A phenylalanine on one strand of this target, a mosquito galectin, offers a binder two things to hold: a backbone that can make hydrogen bonds and a flat, nonpolar ring. The minibinder here has 74 residues and meets the site with a loop and with its second and fourth helices. The structures and binding effects below may be plausible, but they are all computed and none is measured.

Target sequence: MSQLPVYNPPSPFLGFMPAGLGLYRKVVIRGKMTHDQFNINLQSGPNVNPRDDAPLHISIRPRDQVIVRNTYQFRSWGIEERHGGCPVQKRSYFDIQITVKPDTYSIAVNGCHFAEFAHRQPYASVRFVHIGEGAQVDAIVME

Starting binder sequence: NNPKMKESFAQGPGYVTQETAALFDRFAAQGVTTKAQLRAELRKRGLEPTEENLEFLFSLLEWFREQRAKRAAQ

The two are predicted to dock like this:
Amino acid sequence: MSQLPVYNPPSPFLGFMPAGLGLYRKVVIRGKMTHDQFNINLQSGPNVNPRDDAPLHISIRPRDQVIVRNTYQFRSWGIEERHGGCPVQKRSYFDIQITVKPDTYSIAVNGCHFAEFAHRQPYASVRFVHIGEGAQVDAIVME
Amino acid sequence: NNPKMKESFAQGPGYVTQETAALFDRFAAQGVTTKAQLRAELRKRGLEPTEENLEFLFSLLEWFREQRAKRAAQ
């Protein structure tokens, strides 16, 4: 049974991962930005309005020179992590890799380590990936 | 025939619309528990999944069943 890869999905995209995340496995999202920002959410449920809990939220904002990382739980955002700038350029291709480690998500952007995000909710609860509007995604892969 | 459901099937495995998610939550509430029952419910709506897609969709149904069982146990 295949939970990924998905190629050239529509935008926005909601994907279901039947086996969830795995330790030292990675979710890789490749595409090209088409707007000023787009979001990646690793969610525990399928809903987006209101949004189900999202252990990891990543908002890529080249115009603002920031990639915001946060968690969403109990219909509330946690404290944002905004350091590191934004190595993704407007209207450019990107490769975002999210590796699950025991204590963090390790995030790499365009082949370079970008940031660590400590688990604030169990990664074992993640079963869905949502990619919002603002990018044309070429591939979503679990490696 | 639900166009949004057909759109979900046309996109292949891995893709789930909000409408598909809501429908599968209702299938769980209605006591759908087997692939045969799931296939029958999809056929009522004019949908004929491939075996690979049925396996994926059954895993989605199992997820909704698990969530409902957890809520019932609280």

The phenylalanine is target F16. Every change is made in the binder, and each mutant is built on and compared with the current lead, meaning the best design so far. The starting design is the first lead.

## Y15L

Binder Y15, in the loop, rests against target P10 and F13. Is the Y15L mutant predicted to bind more tightly than the current lead?

No, less tightly. The mutant cannot be placed on the target with confidence, so its contacts are unknown. A flat aromatic ring probably covers the proline and phenylalanine better than a smaller, branched leucine can.

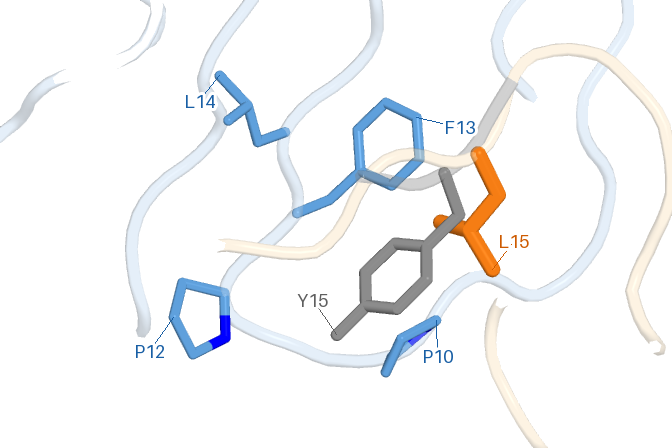
Y15L near target P10, P12, F13 and L14, with the old side chain gray, the new one orange and the target's residues blue. These views use one predicted model apiece and draw its polar contacts as dashes; the discussion ignores those that don't recur across predictions.

## P13S

Binder P13, in the same loop, only grazes target V6. What is P13S expected to do to binding?

It weakens predicted binding, and no reliable bound arrangement emerges. So faint a contact hardly explains the loss. Proline restricts the backbone, however, and may hold the loop in a useful shape.

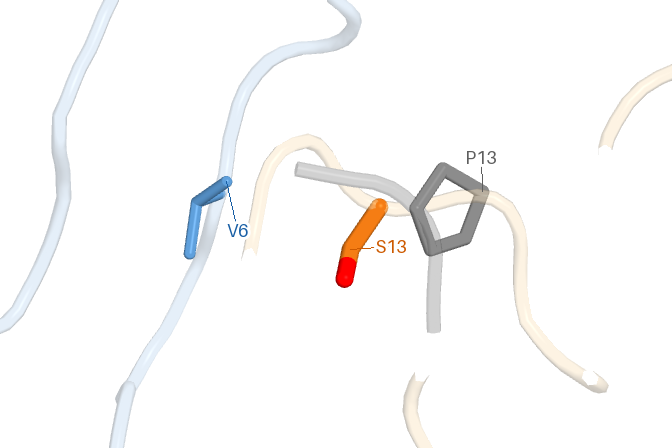
P13S beside target V6.

## A21E

Binder A21, on helix 2, sits against target P46. A21E: keep or toss, going by predicted binding?

Toss; computed binding is far worse, and the binder's position becomes uncertain. The likely trouble is that a charged carboxylate must give up water to approach a nonpolar proline ring, which offers nothing in return.

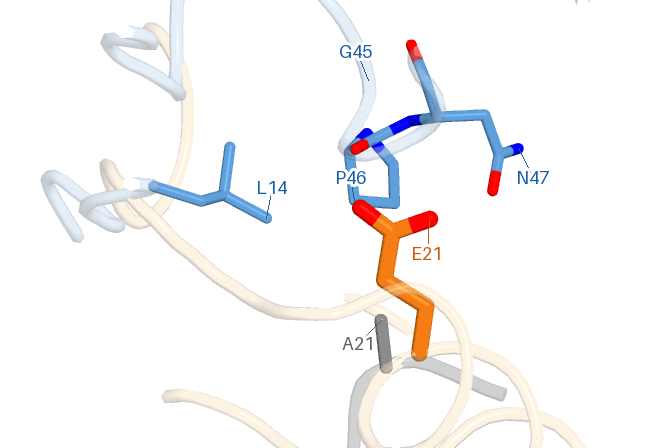
A21E laid onto the earlier design's pose, near target L14, G45, P46 and N47.

## L60V/E66F

On binder helix 4, L60 lies against target F16 and F128, while E66 brushes target R127. How would L60V/E66F change the binder's modelled engagement with the target?

It weakens modelled engagement greatly, leaving no trustworthy complex. Valine has less reach than leucine and suits a helix less well, and phenylalanine removes a negative charge near an arginine. Either change, or both, could be responsible.

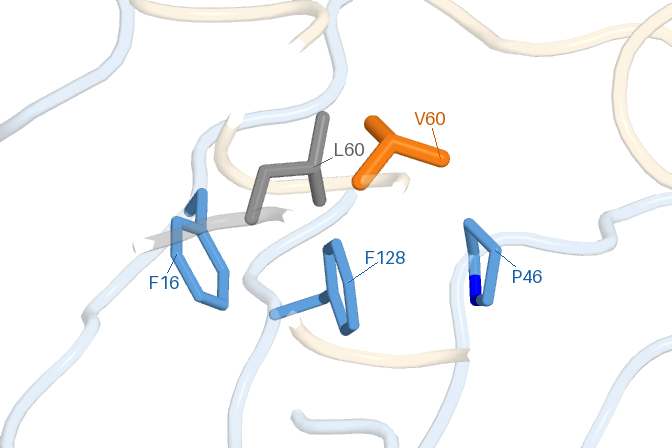
L60V with target F16, P46 and F128.

## V16E

Binder V16, in the loop, makes a backbone-to-backbone hydrogen bond with target L14 and also nestles against that residue. Does the V16E mutant bind more tightly than the current lead in the prediction?

No, it is predicted to bind far less tightly, with no dependable placement. Valine favors the extended backbone used in such pairing. Glutamate probably supports it less well and also puts a charge beside a greasy leucine.

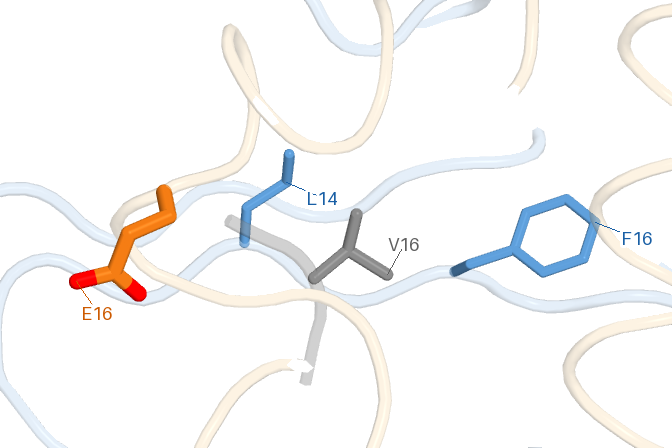
V16E laid onto the earlier design's pose, beside target L14 and F16.

## A21L/W63Y

Binder A21 touches target P46, and binder W63, on helix 4, spreads across target F16, G45, P46, R127 and F128. What does A21L/W63Y do to computed binding?

It strengthens computed binding greatly, and this mutant becomes the current lead. The binder sits differently on the target. L21 reaches F128 as well as P46. Y63 keeps the tryptophan's partners except G45 and gains a hydrogen bond to the backbone of target S44. Fuller nonpolar cover and the added polar anchor could both help, but neither change is tested alone.

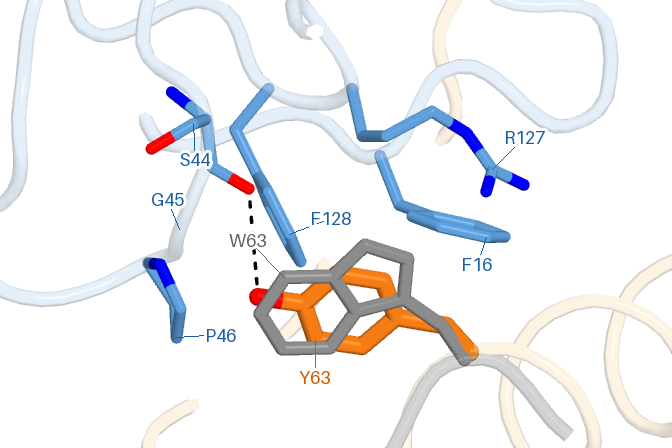
W63Y among target F16, S44, G45, P46, R127 and F128.

## P13S with L21 and Y63

In the new arrangement, binder P13 is tucked against target G15, M17, V129, I140 and M142. P13S: keep or toss, as far as modelled binding goes?

Toss; predicted binding worsens. The binder shifts, its S13 only skims target Q3, and its L21 loses target F128. A small polar serine seems to replace neither the proline's nonpolar surface nor its stiffness.

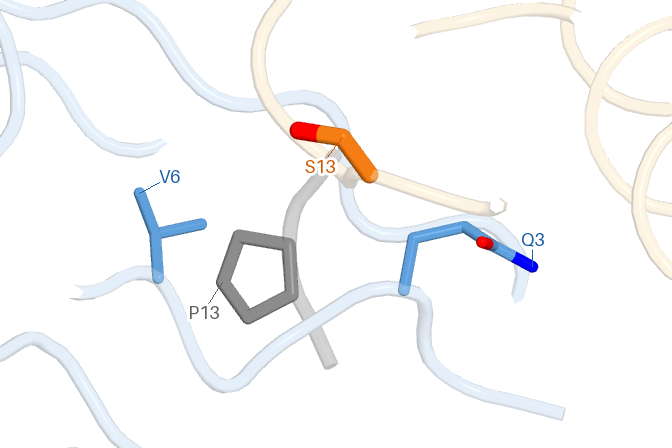
P13S near target Q3 and V6, with the old binder laid onto the new pose.

## F56Y

Binder F56, on helix 4, contacts target L4, F16 and P18. How is F56Y predicted to change engagement with the target?

It weakens predicted engagement sharply. Y56 keeps F16 and P18 but loses L4, and the binder moves. Its loop also gives up contacts: P13 with target M142, Y15 with target V6, and V16 with target F16. The added hydroxyl may be hard to accommodate among these nonpolar neighbors.

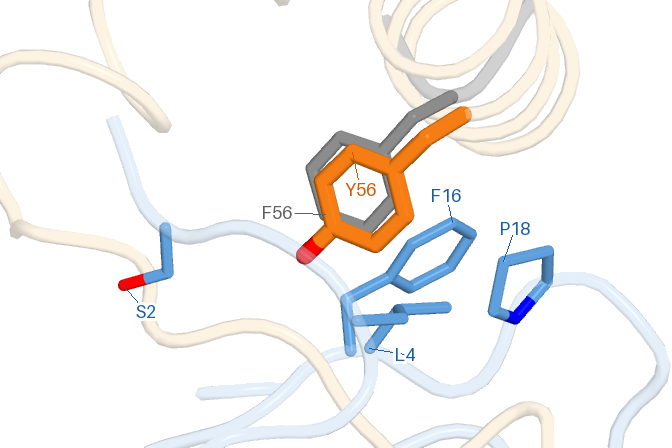
F56Y with target S2, L4, F16 and P18.

## L60F

Binder L60 now leans on target F16. Should the L60F mutant bind more tightly than the current lead?

No, computed binding is far weaker, and the binder finds no convincing position. Phenylalanine is nonpolar like leucine, so shape is the likelier problem. The earlier mutant with a smaller valine also fared badly, though with a second change, which hints at a space that fits leucine closely.

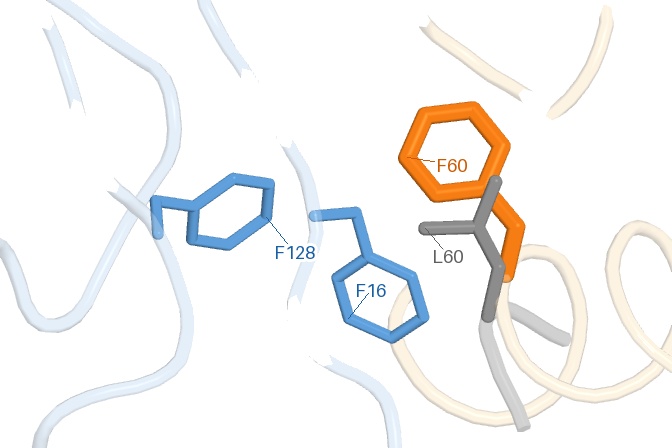
L60F beside target F16 and F128.

## P13S/Q67E

Binder P13 rests on target G15, M17, V129, I140 and M142, whereas binder Q67, on helix 4, has no lasting target contact. What does P13S/Q67E do to predicted binding?

It weakens predicted binding. S13 merely brushes target S2 and V6, and E67 has no steady partner either. The binder shifts, parting its Y15 from target V6, its L21 from target F128 and its L47 from target M1. P13S alone is already unfavorable, so this says little about Q67E.

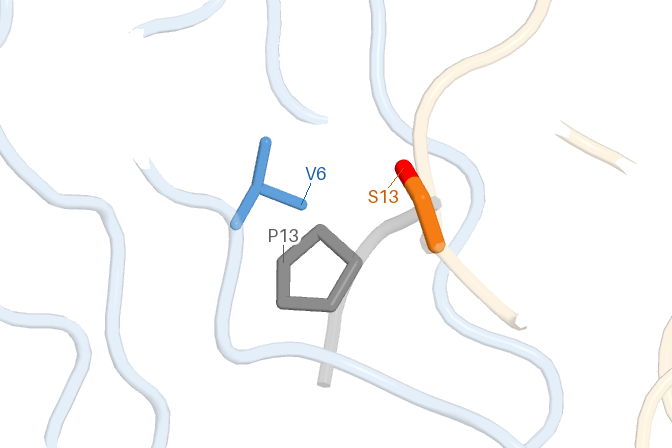
P13S near target V6, with the old binder laid onto the new pose.

## V16I

Binder V16 has its backbone hydrogen bond to target L14 and lies against both target L14 and F16. V16I: keep or toss, judged by computed binding?

Toss; predicted binding falls steeply. I16 retains the hydrogen bond and the F16 contact but no longer nestles against L14. The binder shifts, and its P13 leaves target M17, V129 and I140. One extra carbon seems enough to unseat the loop. Taken with V16E, this suggests that both size and nonpolar character matter here.

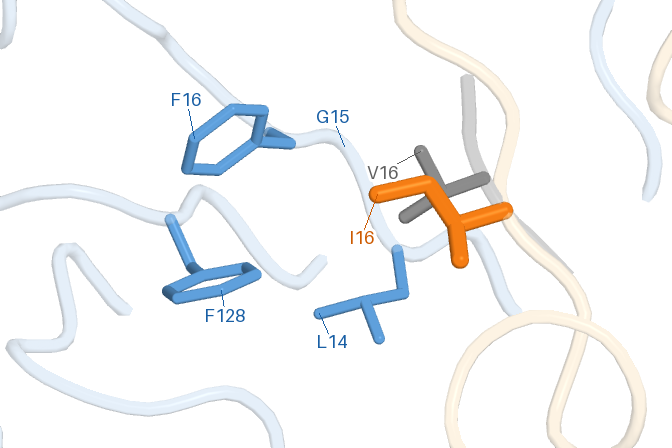
V16I with target L14, G15, F16 and F128.

## Q11L

Binder Q11, in the loop, makes only glancing contact with target M142. How would Q11L change computed engagement?

It weakens computed engagement. L11 finds no steady partner, the binder moves, and its P13 comes away from target M17, V129 and I140. The new nonpolar surface apparently buys nothing, and the change may alter how the loop lies.

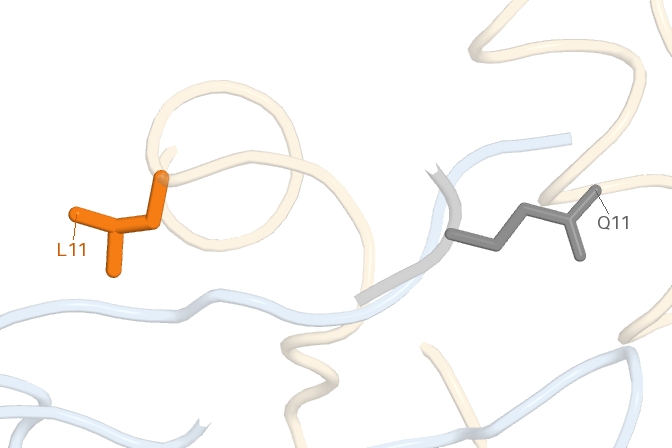
Q11L, with the old binder laid onto the new pose and no target residue close enough to be drawn.

## N53Q

Binder N53, on helix 4, lightly touches target L4. Is the N53Q mutant expected to bind more tightly than the current lead?

Yes, more tightly in the prediction, and it takes over as the current lead. Q53 only grazes target S2, and as the binder shifts, its P13 loses target M17. These contacts do not explain the gain. Glutamine generally suits a helix better than asparagine does, so it may steady helix 4.

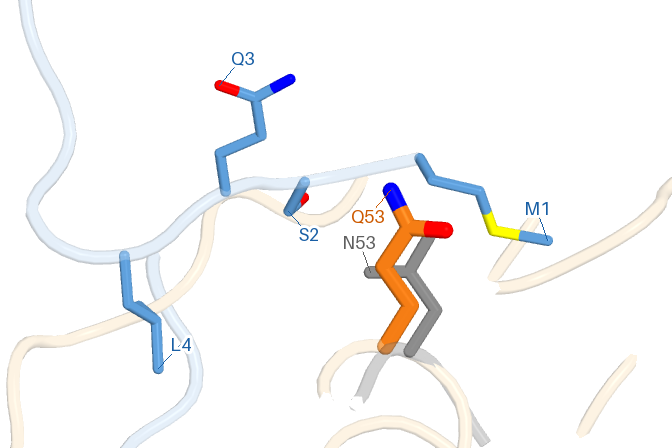
N53Q near target M1, S2, Q3 and L4.

## Q11R

In this lead, binder Q11 has no consistent contact with the target. What is Q11R predicted to do to binding?

It weakens predicted binding. R11 does reach target P10, but binder L21 loses target F128. A contact gained at the edge may not repay one lost from the nonpolar center. As with leucine at this position, the cost appears elsewhere in the interface.

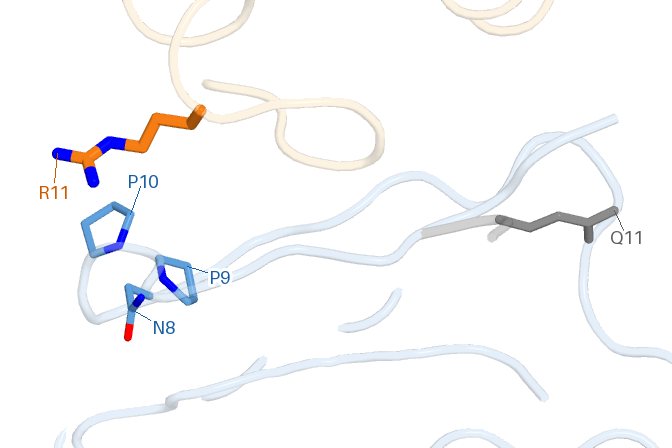
Q11R near target N8, P9 and P10, with the old binder laid onto the new pose.

## F56M

Binder F56 now lies against target S2, F16 and P18. F56M: keep or toss, on expected binding?

Toss; modelled binding worsens. M56 holds on to F16 and P18 but not S2, and the salt bridge between binder E66 and target R127 disappears. Flexible methionine probably fills this spot less firmly than a ring does. Since tyrosine also falls short, the preference seems to be for a ring without a polar tip.

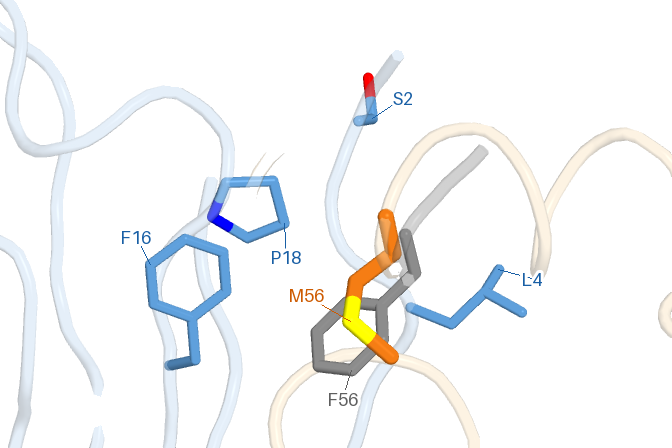
F56M with target S2, L4, F16 and P18.

## Q11N/P13S

Binder Q11 has no steady target partner, and binder P13 only skims target L4 and V6 in this comparison. How would Q11N/P13S change predicted engagement?

It weakens predicted engagement. N11 likewise holds nothing, and S13 brushes target S2 and V6. Binder V16 loses its side-chain contact with target F16, and binder L21 loses target F128. The result matches the other P13S mutants and leaves the share of Q11N unknown.

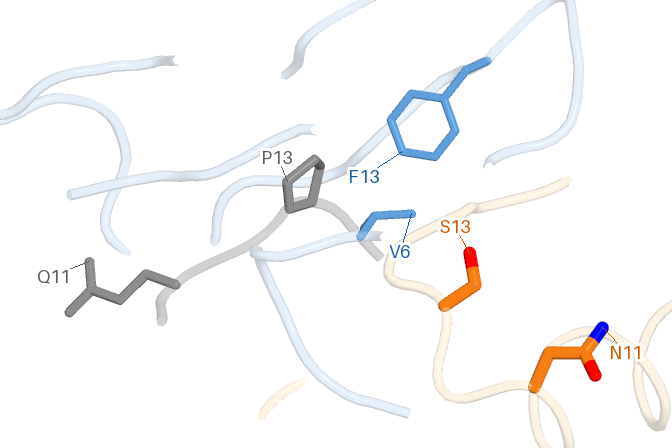
Q11N/P13S near target V6 and F13, with the old binder laid onto the new pose.

## A10Y/L60Y

Binder A10, in the loop, makes no lasting target contact, while binder L60 sits on target F16. Does the A10Y/L60Y mutant bind more tightly than the current lead, as computed?

No, it is predicted to bind far less tightly, and where it would sit is unclear. The earlier L60F result makes a bulky ring at position 60 the natural suspect, although A10Y may contribute.

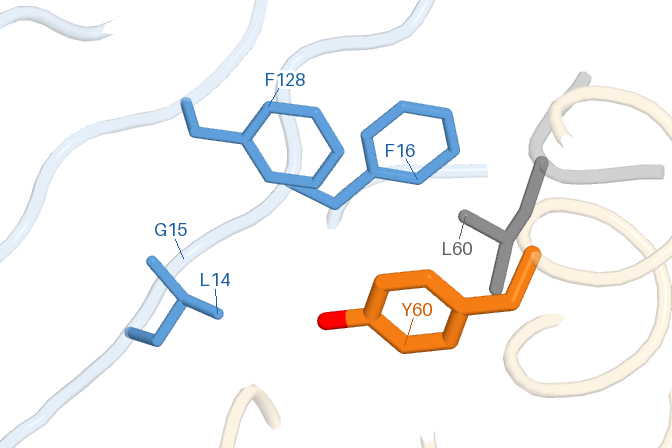
L60Y beside target L14, G15, F16 and F128.

## L47S

Binder L47, in the loop leading to helix 4, has no steady hold on the target in this lead. What does L47S do to modelled binding?

It strengthens predicted binding, and the mutant becomes the current lead. S47 has no steady target contact either, but binder P13 regains target M17. The effect looks indirect, perhaps through the shape of the loop around position 47, and the contacts do not establish a cause.

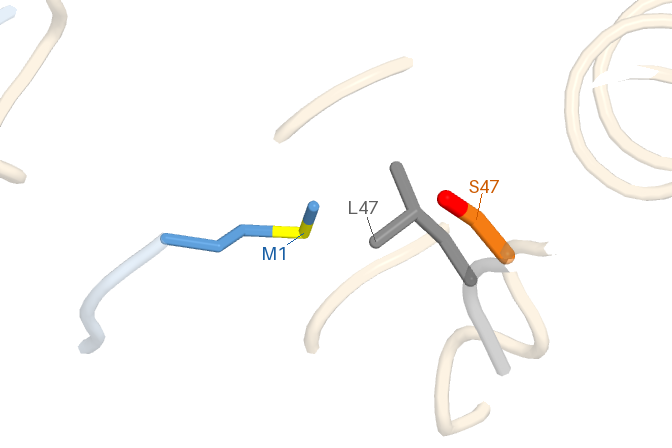
L47S near target M1.

## The resulting design

The best design overall carries A21L/L47S/N53Q/W63Y. It is predicted to bind far better than the starting design, and its interface is modelled with confidence.

Final binder sequence: NNPKMKESFAQGPGYVTQETLALFDRFAAQGVTTKAQLRAELRKRGSEPTEEQLEFLFSLLEYFREQRAKRAAQ

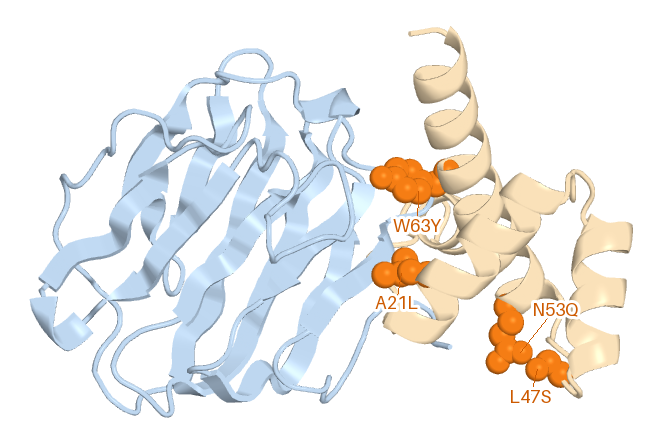
The whole final complex, with the target pale blue, the binder pale orange and the side chains that differ from the start as orange spheres.

## What does this target want from a binder?

The predictions favor a loop that pairs with the target's strand, with binder G14 and V16 making backbone hydrogen bonds to target F16 and L14, respectively. Position 16 does best with a compact, nonpolar valine. Position 15 favors an aromatic ring against target P10 and F13. Position 13 favors proline, which in the final design meets target L4, G15, M17, V129, I140 and M142.

They also favor closely fitted cover for target F16 from binder helix 4: phenylalanine at 56 and leucine at 60, with S59 alongside. The largest predicted gain comes from a pair, leucine at binder 21 against target P46 and F128, and tyrosine at binder 63, which joins nonpolar contact with a hydrogen bond to the backbone of target S44. Toward the edge, glutamine is favored at binder 53, which ends up against target M1, and serine at binder 47, though contacts explain neither gain well.

The computed results argue against glutamate at binder 16 or 21, serine at 13, leucine at 15, and leucine or arginine at 11. Above all, they warn against assuming that a similar, slightly larger side chain will fit, since V16I, F56Y and L60F each bring a large predicted loss.